The target is a DinB-like domain-containing protein from unclassified Chloroflexota.

Target sequence: MNEVLGHLIESEKRGFFGRITRTIEQDRPIEEPWDQIAVARERRDCERMVMSLFMEWMGLRRRSLELVRSLTPGQLERACVHGKVGELRVKGLLHEWVHHDRNHTRQLLANVQARVWPHMANSQKFVGE

Starting binder sequence: SIIDEYLDEAKDIIDEDDEDDLDEFIKSINDDDDDESINDFAFIFFFIFGSALLLKYYYKYDDDGDSEDKISEYLSFLREFLREFKAFIS

Folding the sequences together gives this model.
Amino acid sequence: MNEVLGHLIESEKRGFFGRITRTIEQDRPIEEPWDQIAVARERRDCERMVMSLFMEWMGLRRRSLELVRSLTPGQLERACVHGKVGELRVKGLLHEWVHHDRNHTRQLLANVQARVWPHMANSQKFVGE
Amino acid sequence: SIIDEYLDEAKDIIDEDDEDDLDEFIKSINDDDDDESINDFAFIFFFIFGSALLLKYYYKYDDDGDSEDKISEYLSFLREFLREFKAFIS
């Protein structure tokens, strides 16, 4: 659980909120992928309480929802240049964010089943950007 | 509180048929806020709900019917979650 929360926190900061914020503030900023494995190692999420990580994510998501609600049509068309993918428009980043959330929602629901039916518990998988 | 703000928006998304199960869940997370298992369920619920809110806000920029199908899917996710939680506390 803690490692999933840590990933969701850093994805929110680095992959979505931060990238969109830079893209609406700068003209075609260069965006590099971030090292999910190194970041997870440095965070040491297994040493933190779930409630602490949960409250952190909640605050970040509140900030993210305010950003998304405020986006204008002009801002949606702004783009960054990703070192691996190429041009990414803000509207495209939002689409990927929604997809990322859906993938993790399905993963978390599978973990809920594992807690109720331990015979079905196997593994957690993460999909980064 | 942040939790209260999310719950205020939940009533716009939750079907009336699911309100009793939601109320039971909210009571459980408030009554047992230091229980790690309950806190795990609380996070999962609010992630599902936070994901539904992101989709709702994205939907105003997406002008096709695909977004309505995705919102219905999140209602199904919430129902599945509440069913599993009810089984867990039984």

Every structure and outcome here is a model's prediction, and none has been tested by experiment.

Does L54Y+Y58L+A42L+E80A in the binder strengthen or weaken the predicted complex? It weakens it. Binder Y54 keeps the leucine's hydrophobic neighbors and adds a hydrogen bond to the backbone of target L94, but the smaller L58 loses target H95 and V98. Giving up that ring may be the cost, though no single replacement can be blamed.

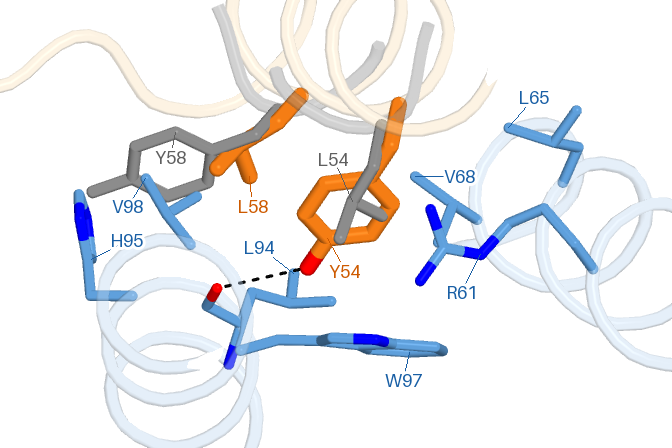
Binder L54Y and Y58L near target L94, H95, W97 and V98, with old side chains gray, new ones orange and target residues blue. Here and below, any dashes link polar atoms that lie close in one sampled model; only those that persist from model to model count as bonds in the text.

What's the predicted binding verdict on S37A+Y58W+Y61H+E80Q? No real change. Binder W58 still meets target L94 and V98, while H61 keeps a hydrogen bond to the backbone of target V68 and lies against L71 and L76. Other rings seem acceptable here, but the starting binder remains the best design so far.

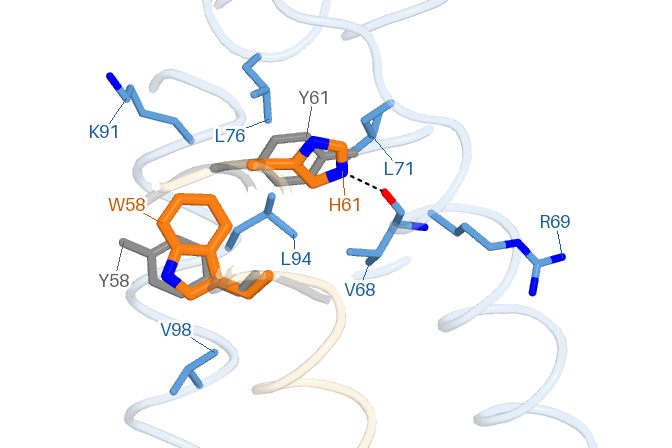
Binder Y61H and Y58W with target V68, L71, L76, L94 and V98.

In predicted binding, is F43Y+L54M+F77I+F81Y an improvement or a regression on the best design so far? A regression. Binder F43 sits among target L5, L8, W57 and L108, and tyrosine loses these, perhaps because its hydroxyl suits such greasy surroundings poorly. Binder I77 also leaves target T105, R106 and L109, and M54 loses V98, so the cause may be shared.

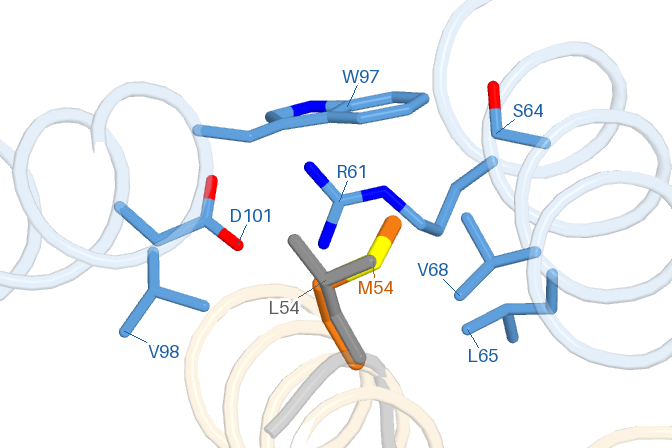
Binder L54M with target R61, L65, V68 and W97.

Is Y58F expected to improve binding, or is it a liability? Neither; it's neutral. Without the hydroxyl, the binder's ring still rests against target L94 and H95, though it loses V98. The hydroxyl appears dispensable.

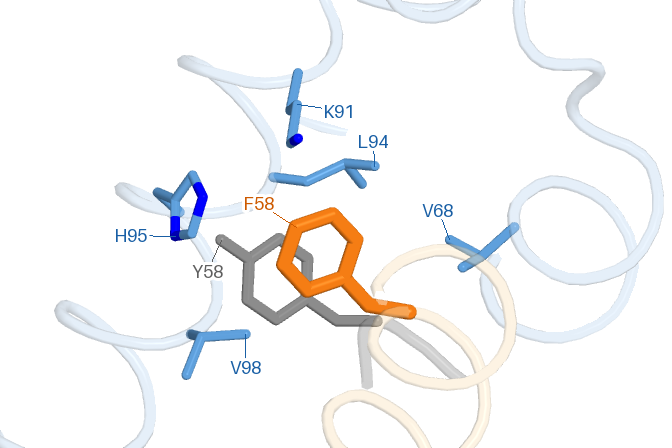
Binder Y58F with target L94, H95 and V98.

How does Y6I affect the computed favorability of binding? It is essentially unaffected. On the binder's first helix, Y6 leans on target M58, which isoleucine only grazes, and the salt bridge from binder E5 to target R62 goes too. These contacts seem to contribute little in this design.

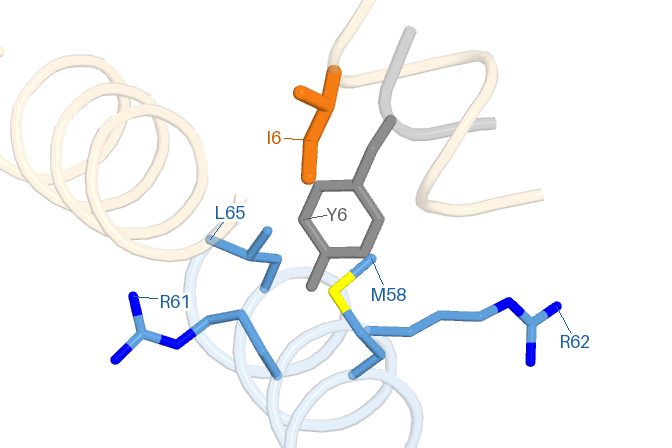
Binder Y6I with target M58, R61 and R62.

In the model, does Y6F+F43M+F46Y+F77L tighten or loosen the complex? It loosens it. Binder M43 leaves the pocket formed by target L5, L8, W57 and L108 for V50 and M51. Binder Y46 loses target M58, and L77 loses L109. This second setback involving binder F43 and F77 suggests that their rings matter, though neither trial isolates them.

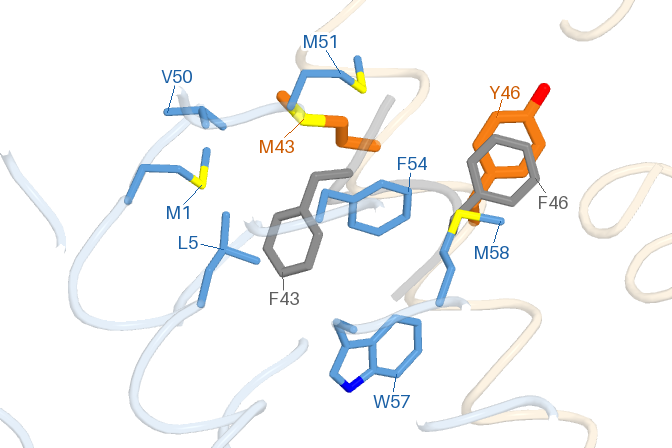
Binder F43M and F46Y with target L5, V50, M51, F54, W57 and M58.

Does D40I+A87K strengthen or weaken the modelled complex? It strengthens it. Near the start of the binder's third helix, I40 gives up the aspartate's salt bridge to target R115 and nestles among M1, V50 and W117. Binder E36 and N39 also reach target V50, while K87 only brushes R115. Covering this nonpolar patch is the likelier source of the gain, although the replacements come as a pair. Both carry forward in the best design so far.

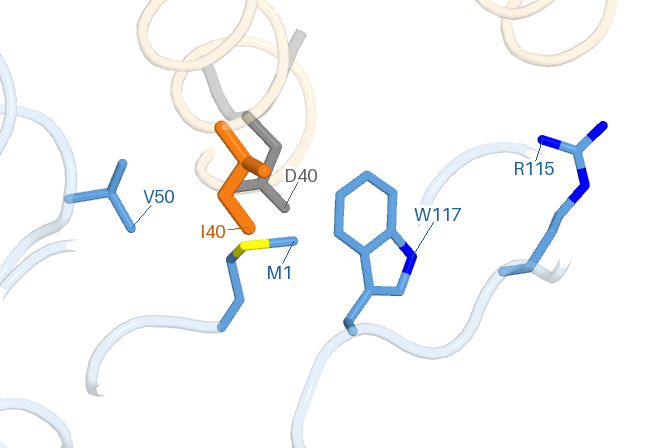
Binder D40I with target M1, V50, R115 and W117.

What's the model's binding verdict on Y58F+D62I? Indifferent. Binder F58 matches the tyrosine's contacts with target L94, H95 and V98, and I62, in a loop, hardly reaches target K91. Little changes at the interface, and neither replacement is kept.

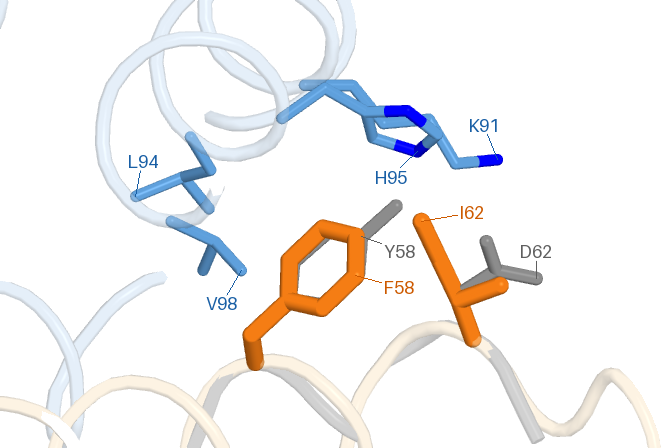
Binder Y58F and D62I with target K91, L94, H95 and V98.

For predicted binding, is E73W an improvement or a regression? A regression. On the binder's fourth helix, E73 forms a salt bridge with target R102. Tryptophan cannot pair with that positive charge and lies against target N122 and F126 instead, which apparently does not make up for the loss.

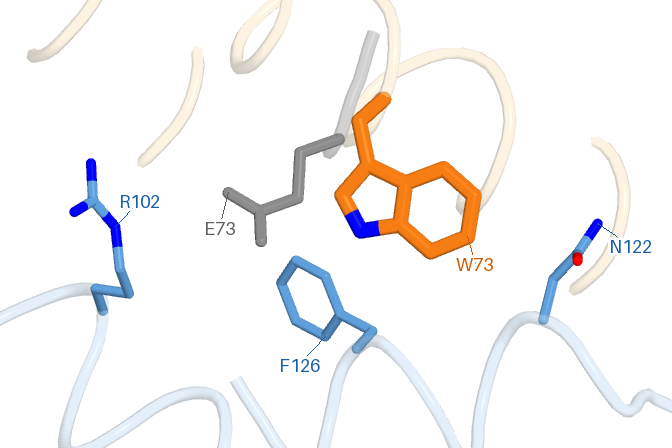
Binder E73W with target R102, N122 and F126.

Does I44T improve modelled binding, or is it a liability? Neither. Threonine keeps the binder's contact with target L108 and adds V112. Being branched like isoleucine and retaining a methyl group, it may supply enough nonpolar surface. The binder stays with I44.

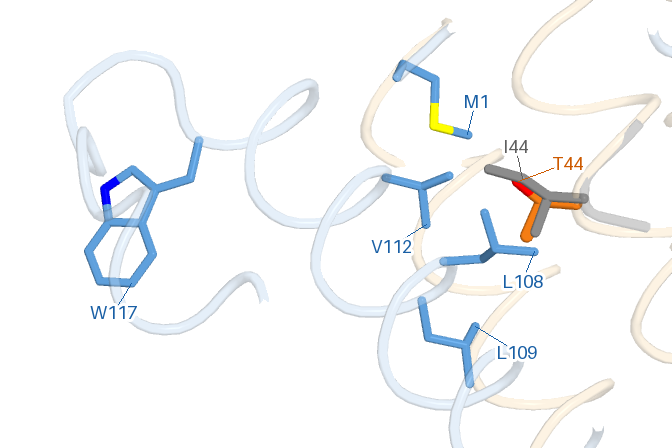
Binder I44T with target L108 and V112.

How does the predicted favorability of binding respond to S51F+F77R? It goes down. Binder F51 touches target V98, D101 and R102 but cannot make the serine's hydrogen bond to D101. Binder R77 loses the ring's snug fit against target T105, R106 and L109, and brings a positive charge to an arginine-rich helix. Either change could account for the result.

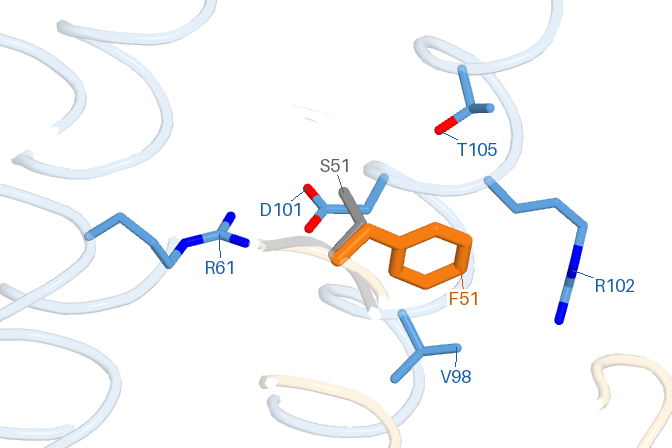
Binder S51F with target V98, D101 and R102.

In the model, does Y74D tighten or loosen the complex? It loosens it. Binder D74 gains a salt bridge with target R102 but abandons the tyrosine's contact with T105. The ring seems to be worth more than a further charge pair with an arginine that binder E73 already engages in the best design so far.

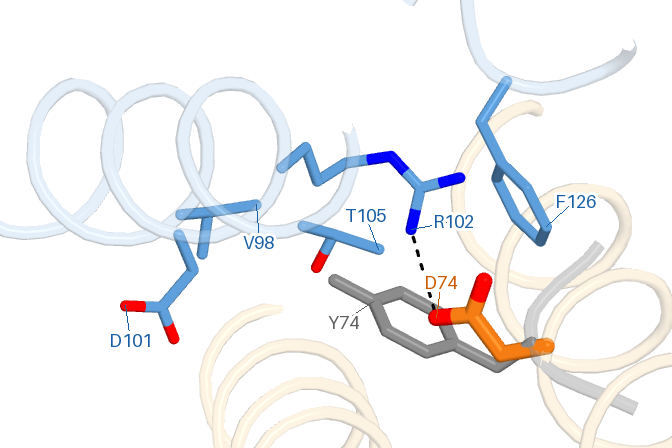
Binder Y74D with target R102 and T105.

Is N39Q predicted to strengthen or weaken the complex? It does neither. The longer glutamine keeps target V50, reaches M51 and hydrogen bonds to its backbone. Meanwhile binder E36 loses its own hydrogen bond to the backbone of target V50, so the changes may cancel. N39 stays in the binder.

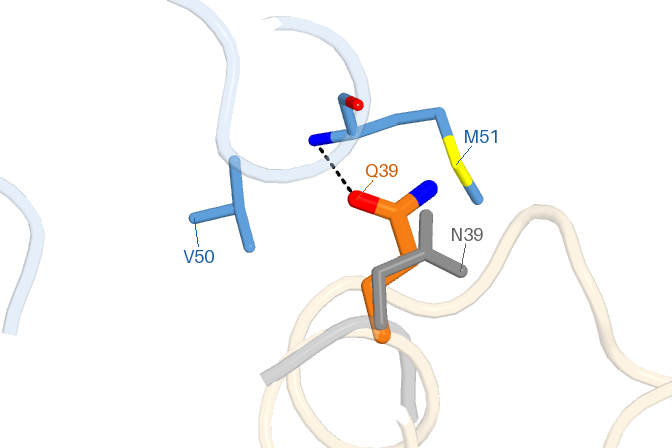
Binder N39Q with target V50 and M51.

What's the computed verdict on S37D+Y57D+Y58F+Y61L? Favorable: stronger binding. Binder D37, where serine had no lasting contact, forms a salt bridge with target R115, and D57 forms one with R69. Binder L61 gives up the tyrosine's hydrogen bonds to the target backbone but stays against L71 and L76, and F58 keeps the same neighbors. Since Y58F was neutral earlier, the new charge pairs are a plausible explanation, though they are not tested separately. All four replacements enter the best design so far.

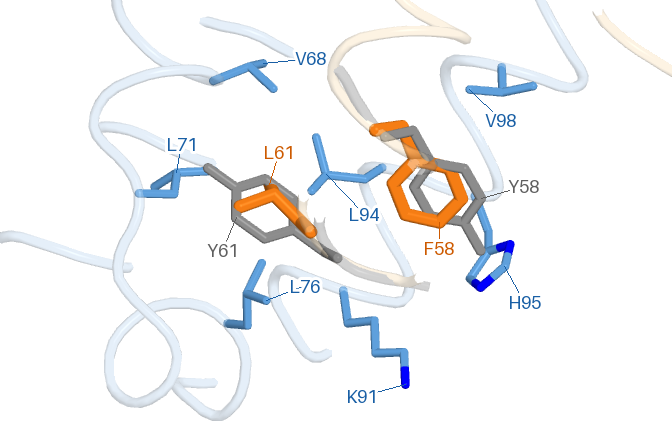
Binder Y61L and Y58F with target L71, L76, L94, H95 and V98.

In modelled binding, is E84L an improvement or a regression? Neither; it performs on par. Binder L84 keeps target V112 and Q113 and adds V116, while binder E80 loses a hydrogen bond to Q113. The extra nonpolar contact brings no evident benefit, and the glutamate stays.

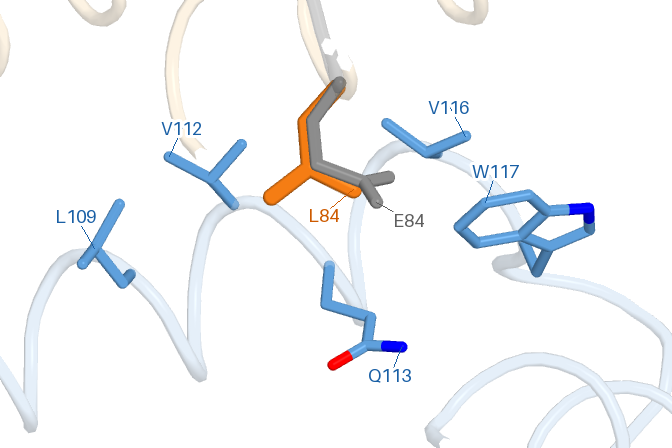
Binder E84L with target V112, Q113 and V116.

Is F46G predicted to improve binding, or is it a liability? It improves binding. Binder F46 lies against target F54 and M58, whereas glycine, with no side chain, scarcely meets the target. The binder's first helix makes new contacts, however: I3 reaches target M55, and Y6 and L7 reach F54. Removing the ring probably lets that helix settle onto this hydrophobic surface, outweighing glycine's usual cost to helix stability. F46G joins the best design so far.

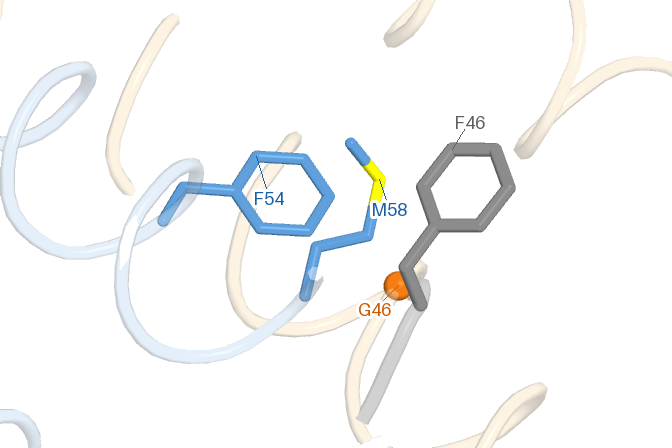
Binder F46G with target F54 and M58.

How does E84L affect the computed favorability of binding now that the binder carries G46? It goes down. Binder L84 touches target L109, V112, Q113 and W117, but binder Y6 and L7 lose their hold on target F54. The local contacts do not explain the drop; the binder may have shifted enough to undo the fit of its first helix. A replacement that is neutral in one design can be costly in the next.

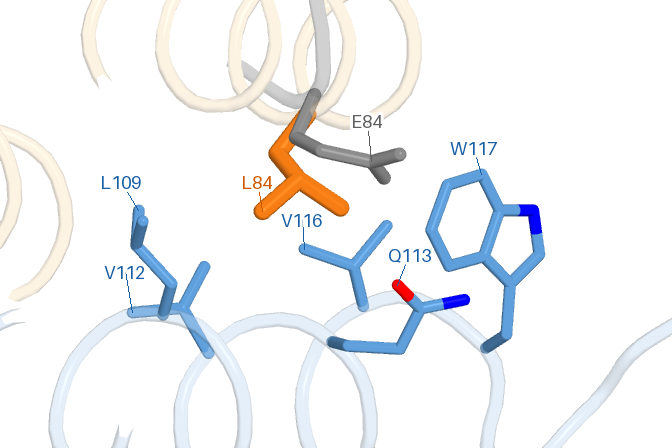
Binder E84L with target L109, V112, Q113 and W117.

In the model, does D37I+N39K+A52L+Y74N tighten or loosen the complex? It loosens it. Binder I37 trades the salt bridge with target R115 for contact with W117 and M120, K39 loses target V50, and L52 stays clear of the target. Binder N74 hydrogen bonds to target R102 but loses T105, as aspartate did. The binder's first helix also lets go of target F54 and M55, leaving several possible causes.

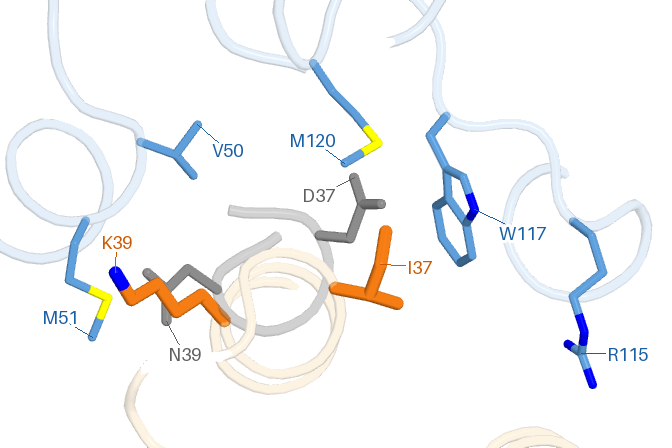
Binder D37I and N39K with target V50, M51, R115, W117 and M120.

The best design overall carries S37D+D40I+F46G+Y57D+Y58F+Y61L+A87K. It is predicted to bind far better than the starting design, and its interface is modelled with confidence.

Final binder sequence: SIIDEYLDEAKDIIDEDDEDDLDEFIKSINDDDDDEDINIFAFIFGFIFGSALLLKDFYKLDDDGDSEDKISEYLSFLREFLREFKKFIS

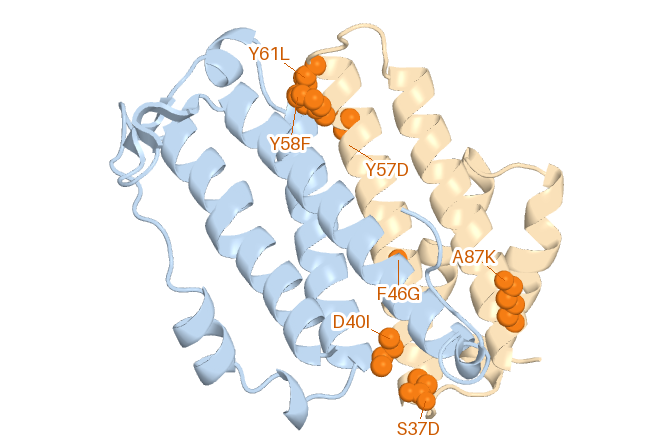
The whole final complex, with the target pale blue, the binder pale orange and side chains that differ from the start as orange spheres.

What does this target want from a binder? The predictions favor a long, largely hydrophobic face on the third helix. Binder I40 covers target M1 and V50, F43 fits against L5, F54 and W57, and F47, never varied, lies among L8, W57, H104 and L108. Further along, binder L54 meets target L65, W97 and V98, a ring at binder position 58 covers target L94 and H95, and leucine suffices at binder position 61. Glycine is favored at binder position 46, apparently leaving room for the first helix to reach target F54. On the fourth helix, the predictions favor keeping the rings of Y74 and F77 against target T105.

Around this core, they favor acidic side chains facing the target's arginines: binder D37 with R115, D57 with R69 and E73 with R102. Binder S51 offers a small hydrogen-bond donor to target D101. Binder positions 39, 44 and 58 tolerate modest changes.

The predictions argue against trading binder E73 for tryptophan, shrinking Y74 to a short polar residue, or putting leucine at position 84 alongside G46. Less certainly, since these come only in combinations, they disfavor replacing binder F43, S51, L54 or F77. Added contacts alone do not ensure better predicted binding; what seems to count is whether a side chain suits its neighbors and lets the rest of the binder sit well.